# Fitting a nanobody to a YlbF family regulator

A tyrosine stands out on the helical surface of this target, a YlbF family regulator from a Clostridiales bacterium. Its ring offers a broad nonpolar face, and its hydroxyl offers hydrogen bonding. The binder is a 126-residue nanobody. All structures and binding effects here come from computation rather than measurement.

Target sequence: MEIMQAAEQLGRAIKESELYRRFESAKSAYENDQTLMGYLGEYQADKKTLERAGQMEEVDTHLVDTLNERIDELYKLVTENPVYIEYVGAQEAVNRLMEEVNIKITHTITGRMPCSHGCADCASCHHEHE

Starting nanobody: EVQLVESGGGLVQAGDSLRLSCTASGRTDRIYAFAWFRQAPGKEREFVSVISWSSGRTDYADSVRGRFSISADSAKNTVYLQMNSLKPEDTAVYYCAVRVLYYYYGARNPDGYDHWGQGTQVTVSS

Computed backbone of the complex, before any changes:
């Protein structure tokens, strides 16, 4: 099997996996959640206003304090939102899958297997101790 | 909030190395990734490198892969960009940026970054 053909088959397997389908669903829900998009938009706008306020010769401390409080509130509103939590979790699961794929490829090439990769007793799993 | 200070820029000759630093202060407990971007005169800001704060995973623009290396010192809330084999094409203002929230934009898109430094100039003469 040619290297690029194998890579294509791997890509299709990942794309068709339940884990990747979870990510696509979570990403779509995230991108289409108007409440979340509103919070993120306001968060970005408030950060820009805060930067401008801090660059003025006379800093309006009441405005700065108000913006910091709102920015902190928006951070919590976003990070506690179930749609956001699912999106972050699904993205992290895809990241872990990609790392495991890389570890598998590396192990196949080099013959090394990390002890923490699904083995309850690394010494007994690998026959690498003598 | 989060404040970012870059340092280490300067004027060097082609083939030289430079090391940039970016130190974060303020509400740094929320940071999950640091990145470097650069902007040459008359060009759009472009992605250079990113490091995940929690996992240490890194990524690089194709134009710098193999020459630049990003690393982190979490105890100092500092990231470094080691730039080797510098070329005149690397001349730009280099910006440090951090991600605090997961936007749907990828790590290479500037719109996915919450805070930015003022930038440090790197000039590479031939």
């Amino acid at each position: 099997m040619e290297i690029m053909q194998a890579a294509e088959q791997l890509g299709r397997a990942i794309k068709e996996s339940e884990l990747y389908r979870r990510f696509e669903s979570a990403k779509s829900a995230y991108e289409n959640d108007q409440t979340l998009m509103g919070y993120l938009g306001e968060y970005q706008a408030d950060k820009k206003t805060l930067e401008r306020a801090g660059q003025m010769e006379e800093v309006d401390t009441h405005l700065v304090d108000t913006l910091n409080e709102r920015i902190d509130e928006l951070y919590k509103l976003v990070t506690e939102n179930p749609v956001y939590i699912e999106y972050v979790g699904a993205q992290e699961a895809v990241n872990r899958l990609m790392e495991e794929v890389n570890i598998k490829i590396t192990h196949t090439i080099t013959g090394r297997m990390p002890c923490s990769h699904g083995c309850a007793d690394c010494a007994s799993c690998h026959h690498e101790h003598e | 909030e989060v404040q970012l200070v870059e340092s280490g820029g300067g004027l060097v000759q082609a083939g030289d190395s430079l090391r940039l630093s970016c130190t974060a202060s303020g509400r740094t407990d929320r940071i999950y990734a640091f990145a470097w971007f650069r902007q040459a005169p008359g060009k759009e800001r472009e992605f250079v490198s990113v490091i995940s704060w929690s996992s240490g995973r890194t990524d690089y623009a194709d134009s710098v892969r193999g020459r630049f290396s990003i690393s982190a010192d979490s105890a100092k809330n500092t990231v470094y960009l080691q730039m080797n084999s510098l070329k005149p094409e690397d001349t730009a203002v280099y910006y440090c940026a951090v991600r605090v929230l997961y936007y749907y934009y990828g790590a290479r898109n500037p719109d996915g970054y919450d805070h930015w430094g003022q930038g440090t100039q790197v000039t590479v003469s031939s």

Numbering is sequential along each chain, not an antibody scheme. Initially, target Tyr75 meets binder Arg30 from the CDR1 loop and Val100 and Leu101 from CDR3. Binder Arg27 and Arg30 form salt bridges with target Asp72. Each candidate is built on, and compared with, the baseline: the best design so far.

## Tyrosine 113 to proline

Problem. Could this substitution cost the binder some of its grip?

Solution. Yes, the predicted grip loosens, and the baseline stays. Binder Tyr113 has no lasting target contact, yet the candidate cannot be placed reliably. Proline restricts the backbone and may distort CDR3.

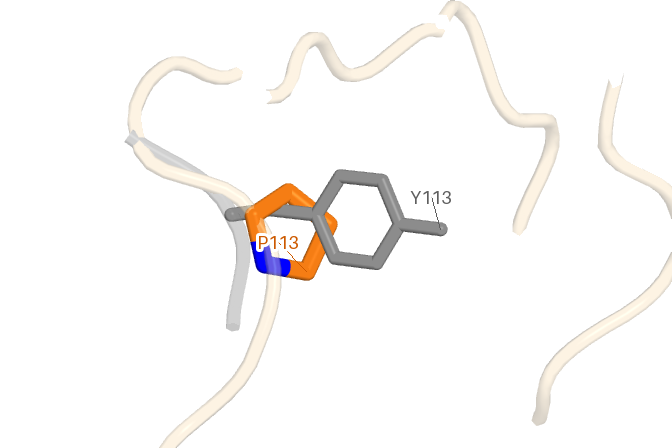
Tyrosine 113 to proline is overlaid on the earlier pose, old side chain gray and new orange, with no target residue (blue elsewhere) near enough to draw. The close-ups each come from a single predicted structure, whose polar contacts are dashed; the description keeps to bonds found in a majority of the models.

## Threonine 58 to leucine, tyrosine 102 to leucine

Problem. Would this pair make a stronger or a weaker binder?

Solution. Stronger, the prediction suggests, and both enter the baseline. Binder position 58 makes no steady contact either way. Leu102 keeps the tyrosine's backbone hydrogen bonds to target Tyr30 and Tyr84 and its packing against Tyr84, Tyr87, Val88 and Gln91, so the ring seems dispensable. The pose shifts: binder Tyr103 gains a backbone hydrogen bond to target Tyr87, while target Lys47 trades its salt bridge with binder Asp114 for a hydrogen bond with binder His115.

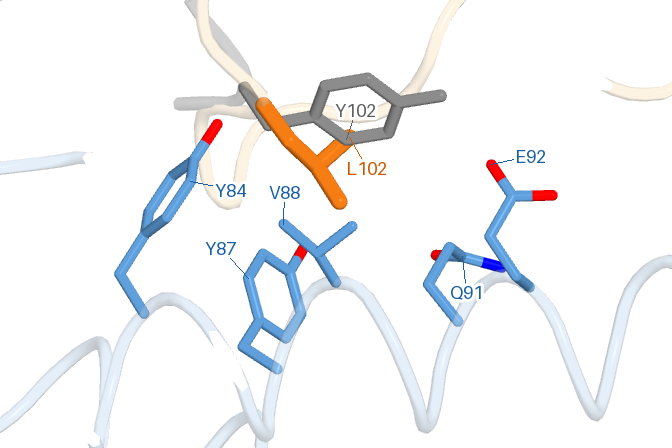
Tyrosine 102 to leucine appears beside target Tyr84, Tyr87, Val88 and Gln91.

## Glycine 56 to threonine, leucine 101 to valine

Problem. Is this candidate going to bind worse?

Solution. Yes, far worse in prediction, and neither substitution is kept. Binder Gly56 shares a backbone hydrogen bond with target Cys119, and Leu101 nestles against target Tyr43, Tyr75 and Val78. No dependable pose remains. Valine may fall short of that patch, or threonine may strain CDR2.

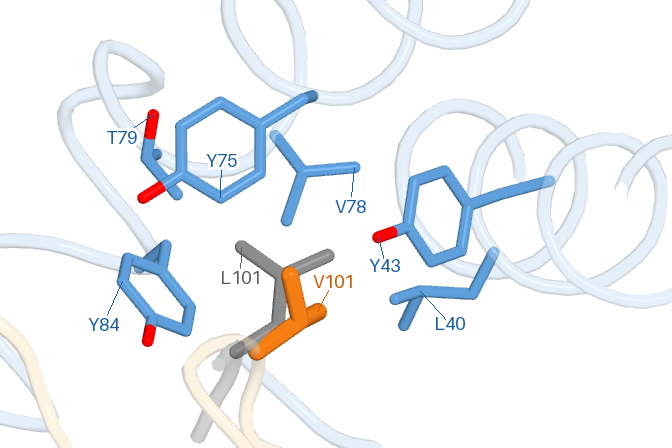
Leucine 101 to valine appears with target Tyr43, Tyr75 and Val78.

## Arginine 27 to histidine, serine 54 to isoleucine

Problem. Do these substitutions compromise recognition of the target?

Solution. Yes, modelled recognition suffers, and the baseline stands. Binder Arg27 pairs with target Asp72, and Ser54 hydrogen-bonds to target Glu92. The new pose is uncertain, but histidine is mostly neutral and isoleucine lacks a hydroxyl, so either could forfeit an acidic partner.

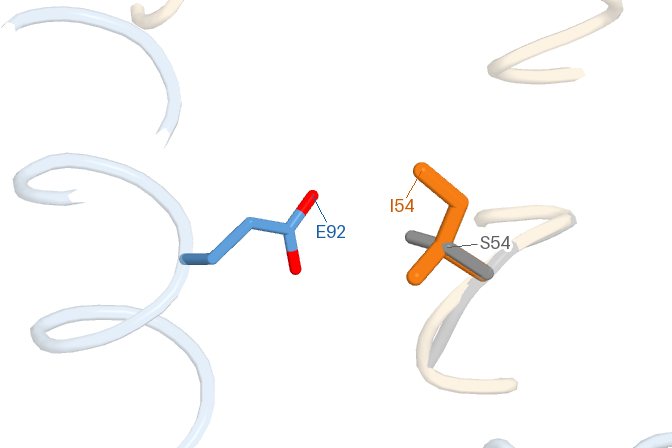
Serine 54 to isoleucine is overlaid on the earlier pose beside target Glu92.

## Leucine 58 to threonine, valine 100 to serine

Problem. Compared with the baseline, has binding improved?

Solution. No, predicted binding has declined sharply, and both are discarded. Binder Leu58 has no steady partner, whereas Val100 rests on target Tyr75. Small, polar serine probably covers that ring poorly, though there is no trustworthy pose to inspect.

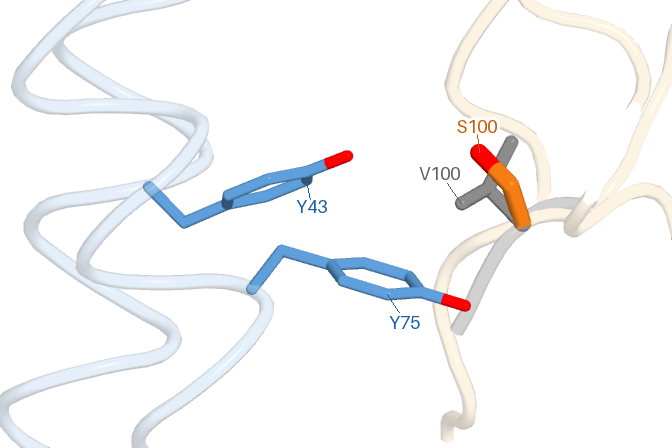
Valine 100 to serine is overlaid on the earlier pose near target Tyr43 and Tyr75.

## Isoleucine 51 to glutamine, leucine 101 to serine

Problem. Could this pair loosen the binder's grip?

Solution. Yes, the computed grip loosens greatly, and the baseline holds. The candidate finds no convincing placement. Serine presumably cannot replace leucine's hydrophobic packing against target Tyr43, Tyr75 and Val78. Binder Ile51 has no regular target contact, but glutamine there might disturb the nanobody's own fold.

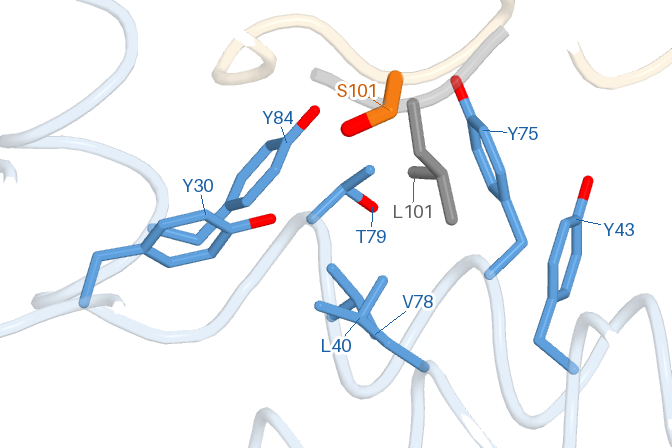
Leucine 101 to serine is overlaid on the earlier pose among target Tyr43, Tyr75 and Val78.

## Leucine 101 to methionine

Problem. Would methionine make a stronger or a weaker candidate?

Solution. Much weaker, by prediction, so leucine stays. Its fit against target Tyr43, Tyr75 and Val78 gives way to an uncertain pose. Methionine is also hydrophobic, but longer and unbranched, so this lone substitution suggests that the patch selects for leucine's shape.

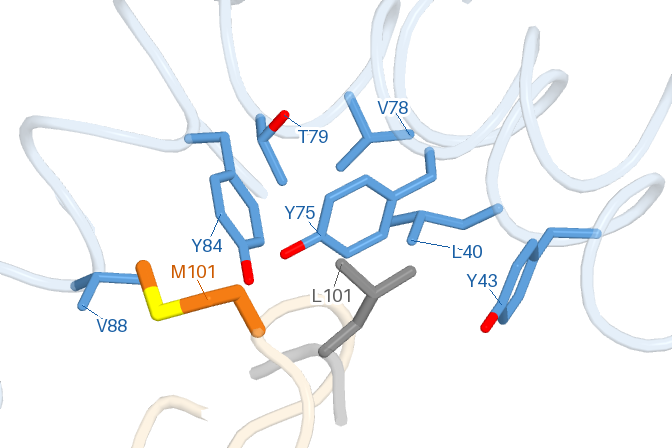
Leucine 101 to methionine appears with target Tyr43, Tyr75 and Val78.

## Tyrosine 103 to arginine

Problem. Is the arginine candidate going to bind worse?

Solution. Yes, it is expected to bind far worse and is dropped. Binder Tyr103 lies against target Leu40 and Gln44, with a backbone hydrogen bond to Tyr87. With arginine, no reliable arrangement emerges. A flexible, charged side chain probably suits that partly nonpolar surface less than a ring does.

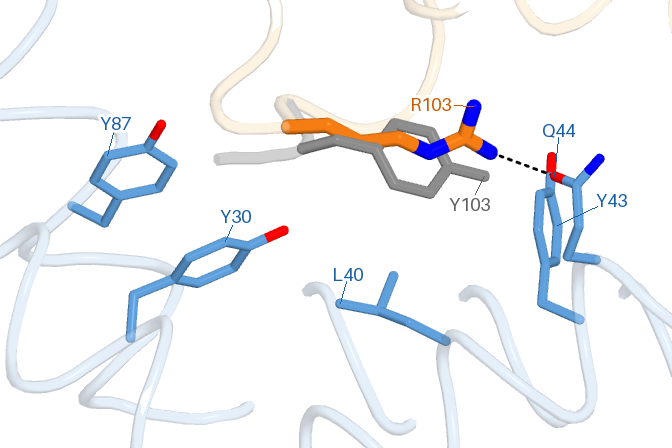
Tyrosine 103 to arginine appears beside target Leu40, Gln44 and Tyr87.

## Arginine 57 to phenylalanine

Problem. Does phenylalanine here compromise recognition?

Solution. No, predicted recognition improves, and Phe57 joins the baseline. In CDR2, Arg57 both hydrogen-bonds to and leans on target Asn95. Phenylalanine keeps only the packing, in a shifted pose. A flat ring may cover this spot well enough to outweigh the lost bond.

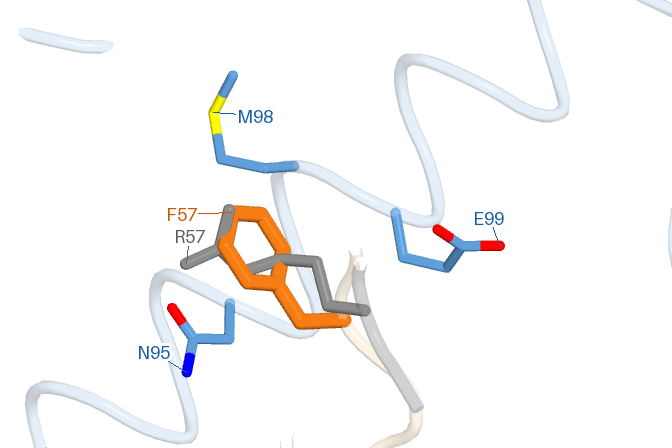
Arginine 57 to phenylalanine appears with target Asn95, Met98 and Glu99.

## Phenylalanine 57 to tyrosine

Problem. Does tyrosine improve binding over the baseline?

Solution. No, computed binding is on a par, and Phe57 stays. Although the pose moves, either ring rests on target Asn95, so the added hydroxyl seems to contribute little.

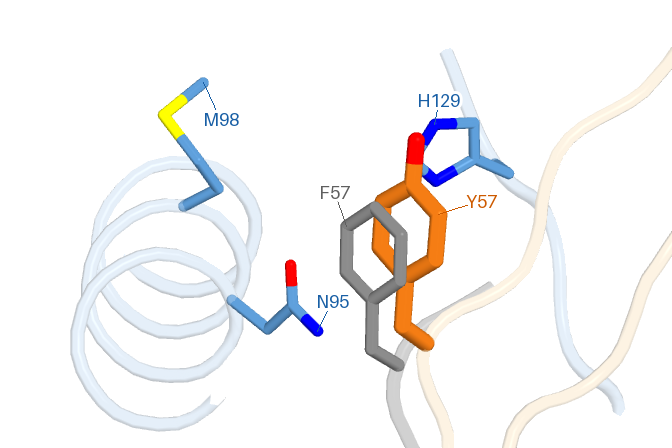
Phenylalanine 57 to tyrosine appears with target Asn95, Met98 and His129.

## Valine 100 to isoleucine

Problem. Could isoleucine cost the binder some grip?

Solution. No, the modelled grip stays about the same, and Val100 is retained. Both branched, nonpolar side chains press on target Tyr75, which apparently tolerates the extra carbon. Binder Tyr104 loses contact with target Glu31 at no evident cost.

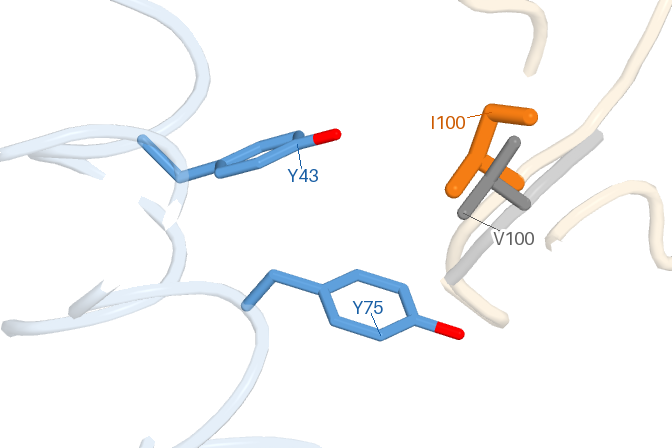
Valine 100 to isoleucine appears beside target Tyr43 and Tyr75.

## Tyrosine 104 to glycine, glycine 112 to glutamate

Problem. Would this candidate be stronger or weaker?

Solution. Much stronger, the prediction indicates, and both substitutions carry forward. Binder Tyr104 lies against target Tyr30 and Glu31, whereas Gly104 only grazes Tyr30 and Tyr87. Position 112 has no steady contact before or after. Binder Tyr103 gains a backbone hydrogen bond to target Tyr30, and framework Glu1 gains a salt bridge with target Lys47 and packing against Leu50. Removing the ring may let CDR3 settle better, but Glu112 could also help indirectly.

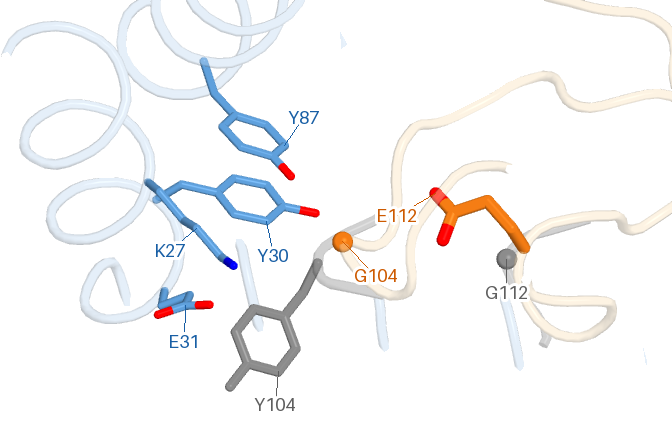
Tyrosine 104 to glycine and glycine 112 to glutamate appear with target Tyr30, Glu31 and Tyr87.

## Phenylalanine 57 to arginine, leucine 101 to glycine

Problem. Will this pair make binding worse?

Solution. Yes, predicted binding is far worse, and the baseline remains. The pose becomes doubtful. Glycine leaves no side chain to meet target Tyr43, Tyr75 and Val78, while arginine undoes the favorable substitution beside target Asn95. Both plausibly contribute.

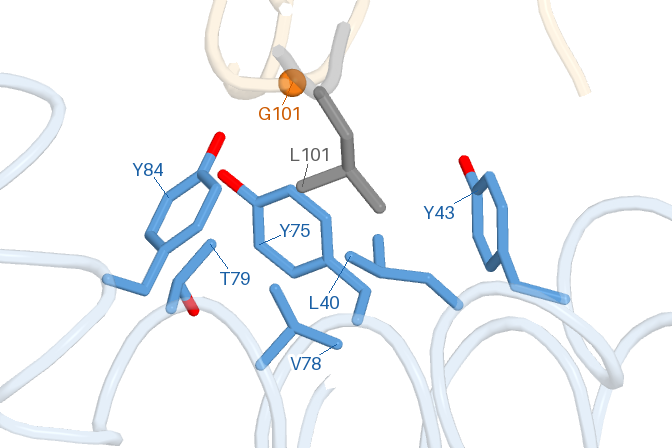
Leucine 101 to glycine is overlaid on the earlier pose among target Tyr43, Tyr75 and Val78.

## Arginine 30 to aspartate, leucine 58 to glutamine

Problem. Does this combination compromise recognition?

Solution. Yes, computed recognition is impaired, and neither is adopted. Binder Asp30 still touches target Tyr75 and adds a hydrogen bond to it, but arginine's salt bridge and packing with Asp72 disappear, and the like charges may repel. Position 58 remains without a steady partner. As the pose shifts, binder Ser55 gains a hydrogen bond to target Glu92, while binder Glu1 and Leu102 lose packing against target Leu50 and Tyr84, respectively.

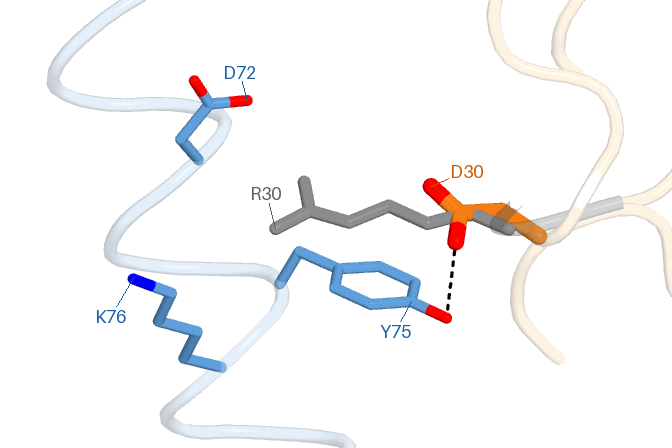
Arginine 30 to aspartate appears with target Asp72, Tyr75 and Lys76.

## Arginine 30 to glutamate, tyrosine 105 to isoleucine

Problem. Has this candidate improved on the baseline's binding?

Solution. No, predicted binding has declined, and both are set aside. Binder Glu30 keeps contact with target Tyr75 but loses Asp72, again suggesting that the salt bridge matters. Ile105 also gives up tyrosine's faint touch on target Gln44. The shifted pose brings binder Leu101 against target Tyr84, evidently without compensating.

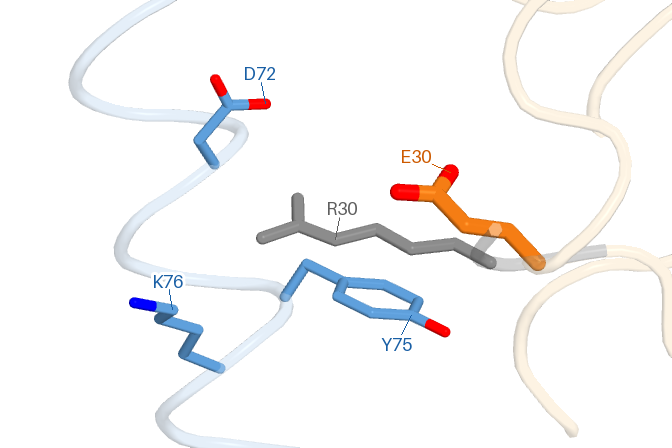
Arginine 30 to glutamate appears with target Asp72, Tyr75 and Lys76.

## Phenylalanine 57 to tyrosine, leucine 58 to isoleucine

Problem. Could these substitutions weaken the grip?

Solution. No, the expected grip is much as before, and the baseline is unchanged. Binder Tyr57 preserves the packing against target Asn95, and Ile58, like leucine, finds no lasting partner. Binder Glu1 slips off target Leu50 without apparent penalty.

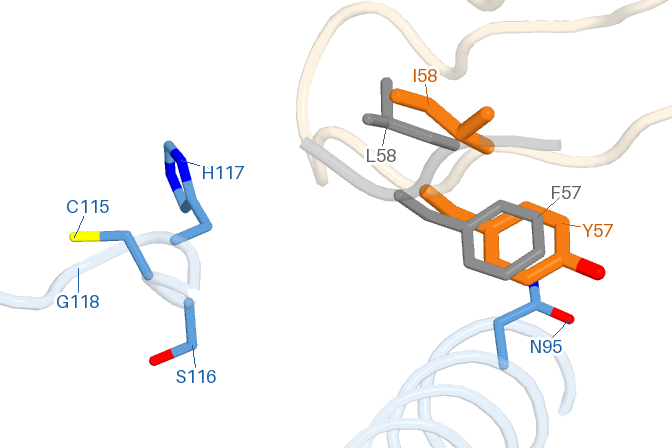
Phenylalanine 57 to tyrosine and leucine 58 to isoleucine appear with target Asn95 and Cys115 through Gly118.

## Leucine 58 to threonine

Problem. Would restoring threonine alone give a stronger or a weaker candidate?

Solution. Neither; it seems equivalent in prediction, and Leu58 stays. Neither side chain steadily engages the target, though binder Glu1 again leaves target Leu50. This indifference suggests that Leu102 drove the earlier gain, and Ser100 the earlier loss, when each was paired with a substitution at 58, although those baselines differ from this one.

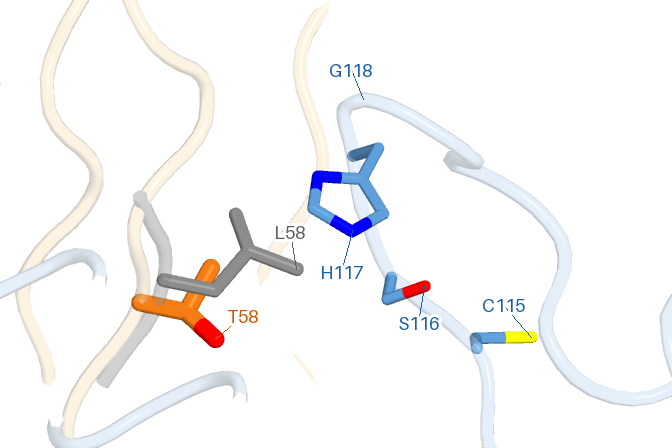
Leucine 58 to threonine appears with target Cys115 through Gly118.

## What this target wants from a binder

The best design carries arginine 57 to phenylalanine, threonine 58 to leucine, tyrosine 102 to leucine, tyrosine 104 to glycine and glycine 112 to glutamate. It is predicted to bind far better than the start, with a confidently modelled interface.

Final nanobody: EVQLVESGGGLVQAGDSLRLSCTASGRTDRIYAFAWFRQAPGKEREFVSVISWSSGFLDYADSVRGRFSISADSAKNTVYLQMNSLKPEDTAVYYCAVRVLLYGYGARNPDEYDHWGQGTQVTVSS

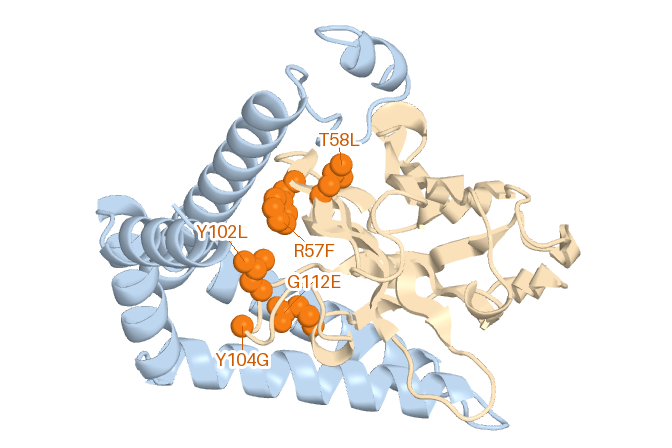
The final complex shows the target in pale blue and the binder in pale orange, with side chains that differ from the start as orange spheres.

The predictions favor a hydrophobic CDR3 stretch laid across the target's tyrosine-rich helices: valine or isoleucine at binder position 100 against target Tyr75, leucine at 101 against Tyr43, Tyr75 and Val78, leucine at 102 against Tyr84, Tyr87 and Val88, and tyrosine at 103 against Leu40, Tyr43 and Gln44. Backbone hydrogen bonds to target Tyr30 and Tyr84 accompany this packing.

Around that core, they favor binder arginines at 27 and 30 facing target Asp72, an aromatic ring at 57 on target Asn95, and binder Gly104 together with Glu112. Position 58 appears tolerant.

They disfavor methionine at binder position 101, arginine at 103 and proline at 113. On the less direct evidence of paired substitutions, they also disfavor smaller residues at 101, serine at 100 and a negative charge at 30.